# Side-chain replacements in a nanobody designed against a clostridial RHS repeat protein

The starting design was a 121-residue nanobody, modelled against the strands of an RHS repeat protein from an unclassified Clostridium, possibly a single domain of it.

Target: MDNQSERVVSYDRDGNVQSSITILPTGEVLVDYNYVYDLNGNRLQKVSSKHKNFYTYDSMNRLREASYDARCESFTYDKVGNRLTKTTNDITINLLRKNEIKY

Starting nanobody: QVQLVESGGGLVQAGGSLRLSCAASGFTGIILIMAWYRQAPGKEREWVAAIIVDPGITRYADSVKGRFTISRDNAKNTVYLQMNSLKPEDTAVYYCNVKSRNPLGYTDEYWGQGTQVTVSA

In silico complex, binder last:
């Protein structure tokens, strides 16, 4: 039943995921998610009938903000590109420690 | 504006063949799925066949598998349904259905007006 559902992923001409589509065991075909990208290939949106997620990027194509249904996350970066802070719904957490390196 | 124009219906004897076409125009987004449905008098509309445009995957209802073939003309946004070995139970109004992704990322669904297929014994 659920084991016979099939997922099909389509791609734009740049090779980015364009849509996720499910084929039900009955043969009915449903669109799960659509994706939207900027010219640099960064994902701007992931959209379904129930959820619309948004993403923005800084000038260096690093994730700046991710907006989910009930949650918004934003990030800052140090000079070498490590994530420095994460803010979730106005609560900011420092992500780096003196003795910890994230690449 | 988006238009789906169906053609190719008609009257045919059992065992015969028909080819339906659906010409799709006026889309501002990307067509994701093109499909055929049918509805006989007094019955619910039922899915018949679909093509997922990229990468070209086709699927069929069990009642038509092996007899019907869905195909698409990439250059013209036209979908076809080749119906062979037709039976009286294939008698129905056949509808073209298109699902597309609009520029805002939402899926829009469109239906044609239908074309009558009548299969006589």
């Amino acid at each position: 039943m659920d084991n016979q559902s099939e997922r099909v992923v389509s791609y734009d001409r740049d090779g980015n995921v364009q849509s996720s589509i499910t084929i039900l065991p009955t043969g009915e075909v449903l669109v799960d998610y659509n994706y939207v990208y900027d010219l640099n290939g960064n994902r701007l949106q992931k959209v379904s009938s129930k959820h619309k997620n948004f993403y923005t990027y800084d000038s260096m194509n690093r994730l700046r903000e991710a907006s989910y249904d009930a949650r918004c996350e934003s990030f800052t970066y140090d000079k070498v590109g490590n994530r420095l802070t994460k803010t979730t719904n106005d609560i900011t957490i420092n992500l780096l420690r003196k003795n910890e390196i994230k690449y | 504006q988006v238009q789906l124009v169906e053609s190719g219906g008609g009257l045919v004897q059992a065992g015969g063949s028909l080819r339906l076409s659906c010409a799709a125009s006026g889309f501002t987004g990307i067509i994701l799925i093109m499909a055929w449905y049918r509805q006989a008098p007094g019955k619910e509309r039922e899915w018949v066949a679909a093509i997922i445009v990229d990468p070209g995957i086709t699927r069929y209802a069990d009642s038509v598998k092996g007899r019907f073939t869905i195909s698409r003309d990439n250059a013209k946004n036209t979908v076809y349904l080749q119906m062979n070995s037709l039976k009286p139970e294939d008698t129905a109004v056949y509808y073209c259905n298109v699902k597309s992704r609009n520029p805002l990322g939402y899926t829009d669904e469109y239906w044609g007006q239908g074309t009558q297929v009548t299969v006589s014994a």

Residues are numbered sequentially along each chain, not by an antibody scheme, and belong to the binder unless marked as the target's. All structures and outcomes were computed, not measured in an assay.

Binder L32 and I33 in CDR1 and I52 and I57 in CDR2 covered a hydrophobic patch formed by target V8, I21, I23, V29 and V31. Beside it, R59 made a salt bridge with target E6, and framework W47 rested on target G27. CDR3 hydrogen-bonded to target Q18, N34 and Y35, while its Y106 lay against target V47 and K52. Each step applied several replacements to the template, the best design so far.

1. According to the prediction, D54N+L104N+G105A made the binder better at holding the target. In CDR2, D54 had only grazed target S10, whereas N54 hydrogen-bonded to it and to the backbone of target Y11, perhaps because an amide can donate hydrogen bonds as aspartate cannot. In CDR3, N104 gained a backbone hydrogen bond to target K52, and the new methyl of A105 met target V47. R101 stopped packing against target Q18. This variant became the template.

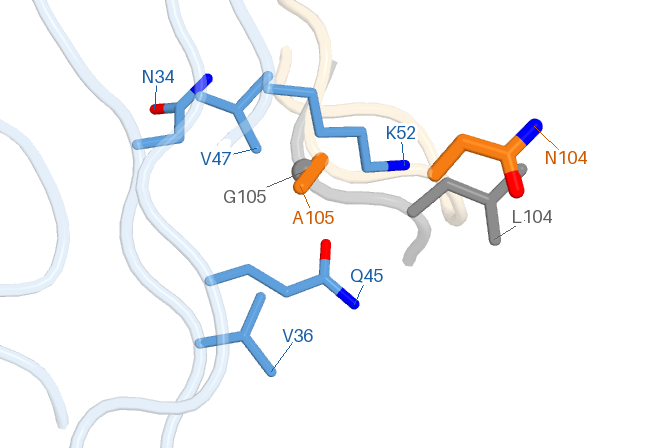
G105A and L104N near target N34, V47 and K52, with old side chains in gray, new ones in orange and target residues in blue. Throughout, dashed lines are the polar contacts of just the one model drawn; the text goes by what most predictions agree on, which may be fewer bonds.

2. I52F+R59H+T107Y: predicted binding deteriorated sharply versus the template. No reliable pose emerged. I52 had sat amid target V8, I21, I23 and V29, and T107 against target V31 and N34, so aromatic rings may have crowded either site. Histidine was also unlikely to preserve the salt bridge of R59.

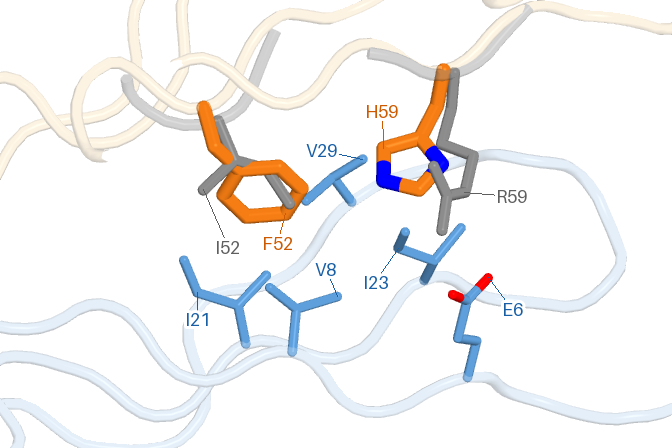
I52F and R59H laid onto the earlier pose, beside target E6, I21, I23 and V29.

3. Through L32Q+G56V+A105G the binder was modified, and its predicted affinity rose. Q32 kept the leucine's contact with target V31 and added hydrogen bonds to target S19 and N34, plausibly suiting this polar border of the patch. V56 made no lasting contact, and G105 gave up target V47. P55 and R59 gained packing while I52 lost target V8. These replacements were carried forward.

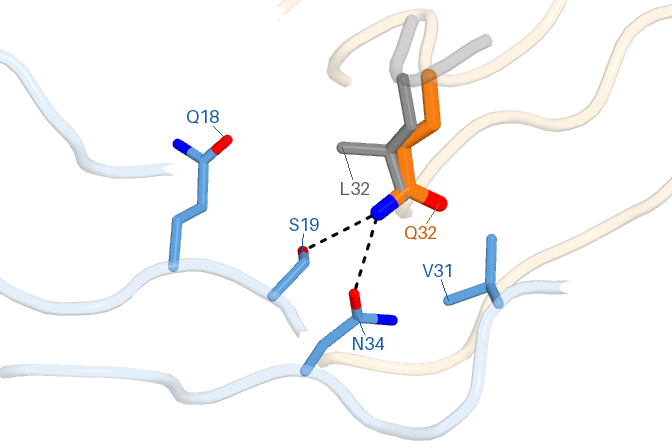
L32Q among target S19, V31 and N34.

4. The prediction for I52V+N54D+N104Y was a weaker hold on the target. The shorter V52 no longer reached target I23, D54 lost the hydrogen bond to the backbone of target Y11, and Y104 lost the one to target K52. Any of these losses could have contributed, and the template was kept.

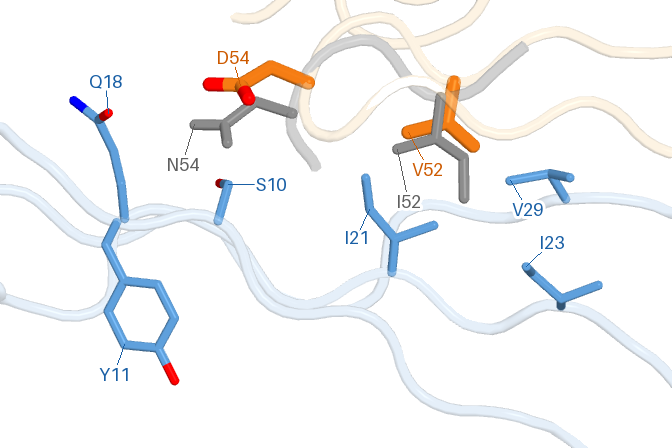
I52V and N54D near target S10, Y11, I21 and I23.

5. A50K+P55A: computed binding fell far below that of the template. The variant could not be placed with confidence. A50 in CDR2 had just brushed target V29, where a long, charged lysine might fit poorly. Removing P55, which had lain on target V8 and S10, may also have loosened the loop.

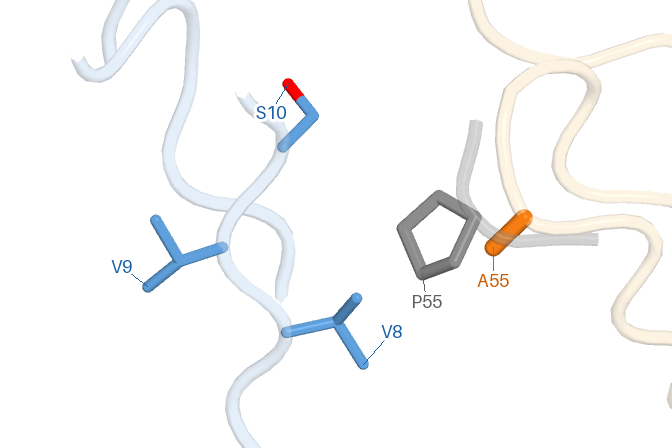
P55A laid onto the earlier pose, beside target V8, V9 and S10.

6. With R59T+G105A, the binder's expected affinity rose. T59 gave up the salt bridge to target E6 but stayed against target I23 and G27 and hydrogen-bonded to the G27 backbone. A short hydroxyl-bearing side chain may suit that turn better than a flexible arginine. Meanwhile, A105 regained target V47, I52 regained target V8, and R101 bonded to the backbone of target Q18. This design became the template.

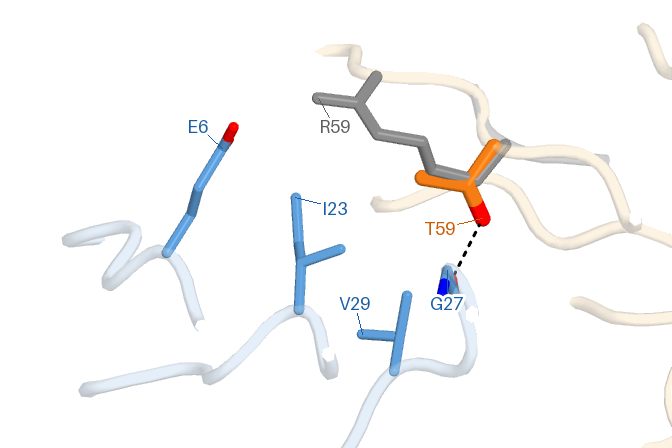
R59T beside target E6, I23 and G27.

7. According to the prediction, I33V+T59S+N104E left the binder no better or worse at holding the target. V33 kept target V29 but lost target V31, and S59 kept the hydrogen bond to target G27 without threonine's packing. E104 retained the bond to target K52, which used the binder's backbone and so did not require asparagine. The template stayed.

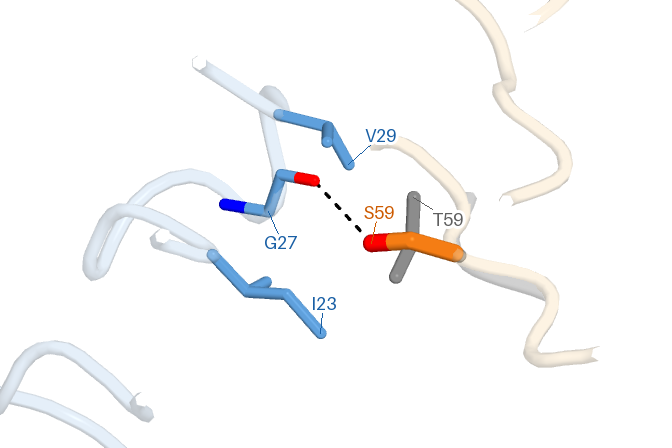
T59S beside target I23, G27 and V29.

8. I30T+I33V: predicted binding held steady versus the template. I30 in CDR1 had scarcely reached target Q18, so threonine had little to lose. V33 again gave up target V31, suggesting that this contact was dispensable. Neither replacement was adopted.

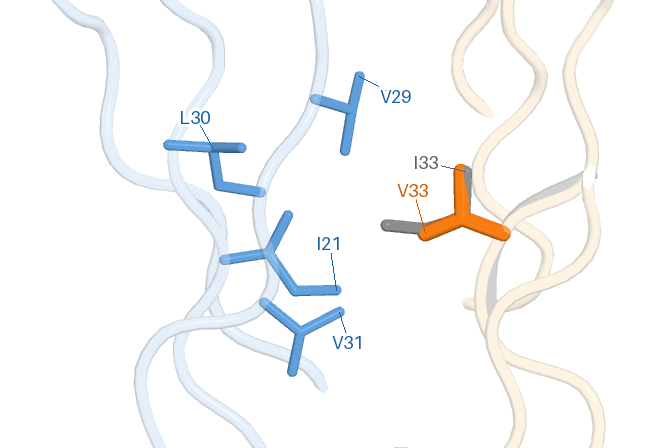
I33V near target I21, V29 and V31.

9. Through I52W+T59Y+T107Y, the binder's modelled affinity fell steeply. As in step 2, no dependable pose was found. Large rings had replaced compact side chains at the hydrophobic patch, at target G27 and at target N34. Crowding was a likely cause, though it could not be assigned to one site.

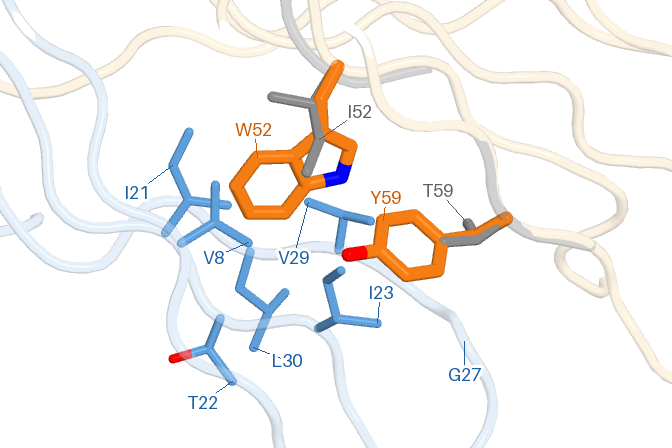
I52W and T59Y laid onto the earlier pose, near target I21, I23, G27 and V29.

10. R101Y+T107Y was predicted to make the binder worse at holding the target. Y101 exchanged arginine's hydrogen bonds to the backbone of target Q18 and Y35 for one to target Q45. Y107 reached target S49 but lost the bond to target N34. Although P103 gained contacts, Q32 and N54 lost hydrogen bonds, suggesting a disturbance beyond CDR3. The template was retained.

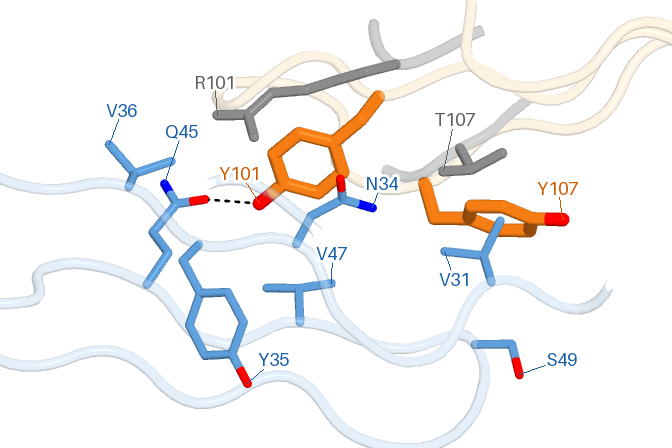
R101Y and T107Y among target V31, N34, Y35, Q45 and S49.

11. N54T+I57W+A105L: computed binding deteriorated versus the template. W57 added target I23, and L105 spread over target Y35, V36 and Q45. However, T54 lost the hydrogen bonds to target S10 and Y11, and R101 lost those to the target backbone. The wider packing apparently did not compensate.

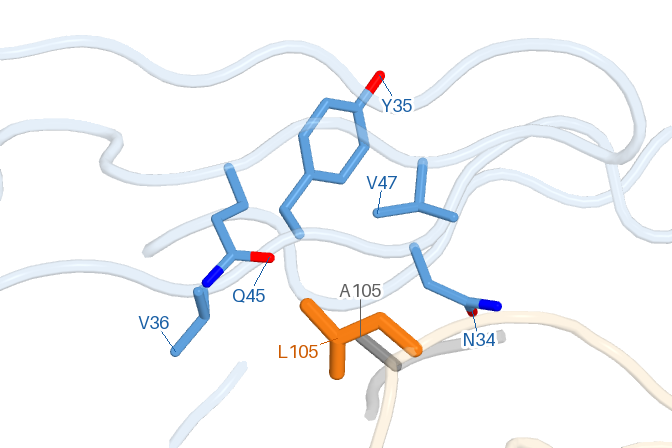
A105L against target Y35, V36, Q45 and V47.

12. With T59S+A105V+T107G, the binder's predicted affinity fell sharply. V105 lost both target V47 and the backbone hydrogen bond to target N34, while G107 lacked the side chain that had engaged target V31 and N34. Since S59 had been tolerated in step 7, the CDR3 replacements were the likelier cause.

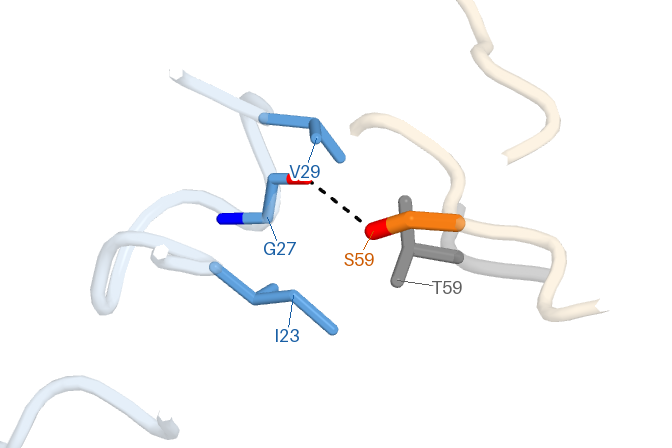
T59S near target I23, G27 and V29.

13. According to the prediction, A50L+R101E+N104V made the binder much worse at holding the target. E101 lost the bonds to target Q18 and Y35, as expected of a carboxylate, which cannot donate to backbone carbonyls. L50 reached target E28, and framework Y37 lost its hydrogen bond to that residue, possibly through crowding. V104 kept the backbone bond to target K52.

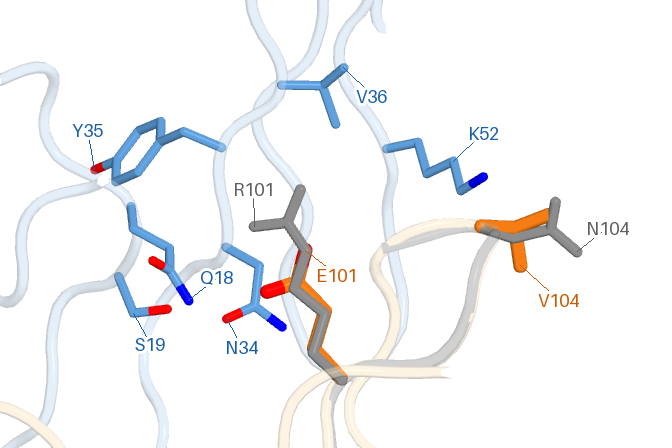
R101E and N104V near target Q18, N34, Y35 and K52.

14. N54K+R101H+Y106F: modelled binding weakened versus the template. K54 still bonded to target Y11 but not to target S10. H101 stayed against target N34 without arginine's hydrogen bonds, perhaps for lack of reach. F106 kept target V47 and S49 but traded target K52 for V31 and S48.

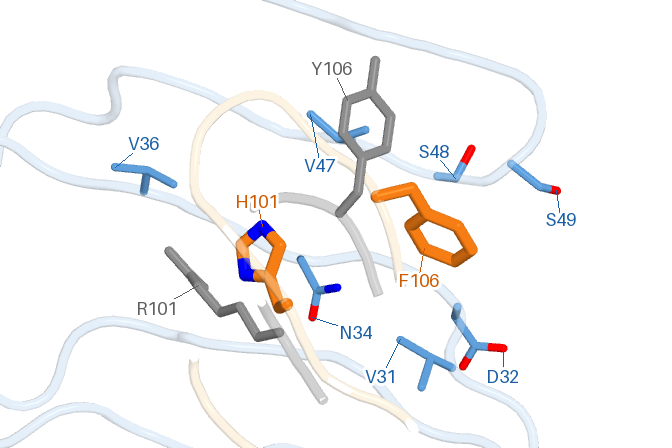
Y106F and R101H near target V31, N34, V47 and S49.

15. Through I33V+I57V+T107S the binder was modified, and its expected affinity held steady. V33 again lost target V31, which K99 now touched, and V57 only skimmed target V8. S107 preserved both the packing on target V31 and the hydrogen bond to target N34, suggesting that a small hydroxyl-bearing side chain sufficed. The template was unchanged.

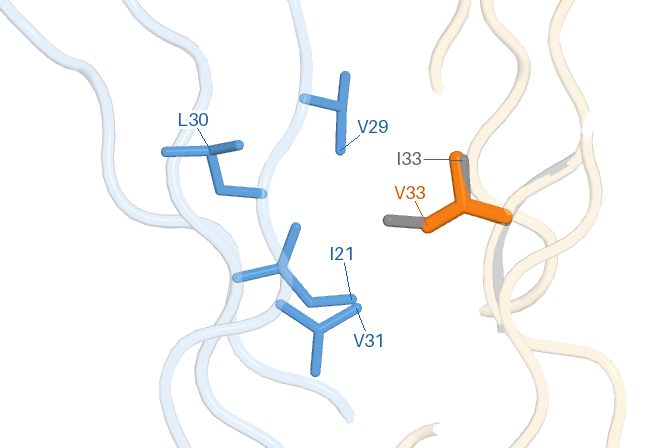
I33V beside target V29 and V31.

16. The prediction for I30R+Q32L+T59R was a poorer hold on the target. R30 gained a hydrogen bond to target Q18, and R59 restored the salt bridge to target E6. In return, L32 lost the bonds to target S19 and N34, and R59 the bond to target G27. This agreed with steps 3 and 6 without separating the two reversions.

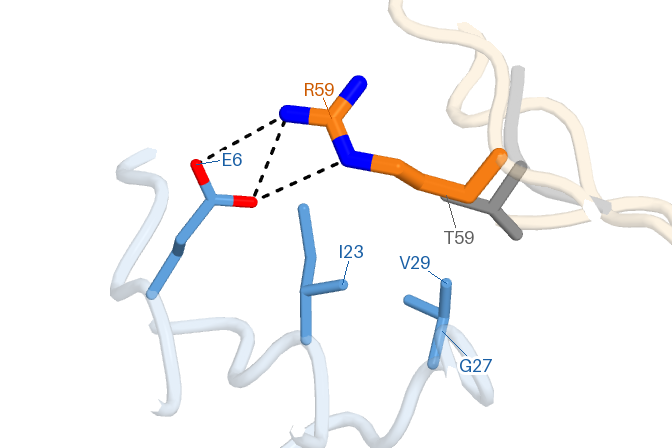
T59R beside target E6, I23 and G27.

17. A50V+T107W: predicted binding deteriorated greatly versus the template. No credible pose was obtained. A50 had fitted against target V29 and T107 against target V31 and N34, and either site may have lacked room for a larger side chain.

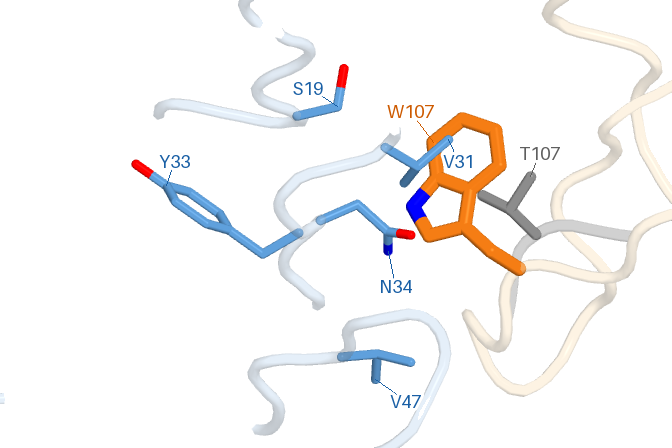
T107W near target S19, V31 and N34.

The best design overall was that of step 6, which carried L32Q+D54N+G56V+R59T+L104N+G105A. It was predicted to bind far better than the starting design, although its modelled interface was only moderately confident.

Final nanobody: QVQLVESGGGLVQAGGSLRLSCAASGFTGIIQIMAWYRQAPGKEREWVAAIIVNPVITTYADSVKGRFTISRDNAKNTVYLQMNSLKPEDTAVYYCNVKSRNPNAYTDEYWGQGTQVTVSA

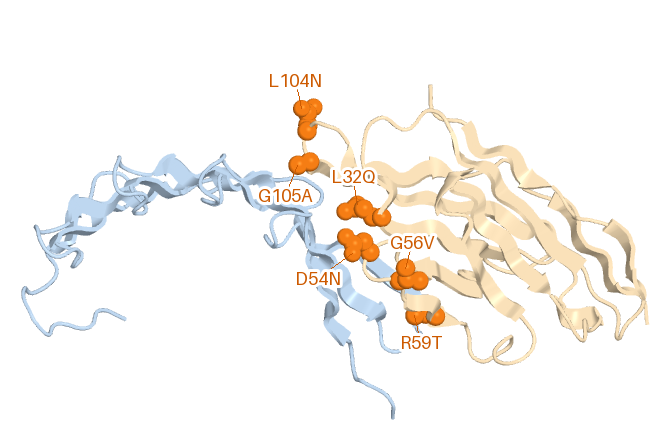
The final complex, with the target in pale blue, the binder in pale orange and side chains that differ from the start as orange spheres.

Because replacements always came together, the preferences at single positions remain inferences. On the target's hydrophobic patch, the predictions favored aliphatic side chains of modest size: isoleucine at binder position 52, alanine at 50, and isoleucine or valine at 33 and 57. Around the patch they favored hydrogen bonding, from Q32 to target S19 and N34, N54 to target S10 and Y11, and threonine or serine at 59 to target G27. The salt bridge to target E6 appeared dispensable.

In CDR3, the favored residues were R101 for the backbone of target Q18 and Y35, asparagine or glutamate at 104, alanine or glycine at 105, and threonine or serine at 107 for target N34, with Y106 resting on target V47. The predictions argued against enlarging A50 or A105, placing aromatic rings at 52, 59 or 107, stripping the side chain from 107, and replacing N54 or R101. Added bulk was not favored where it came at the cost of these hydrogen bonds.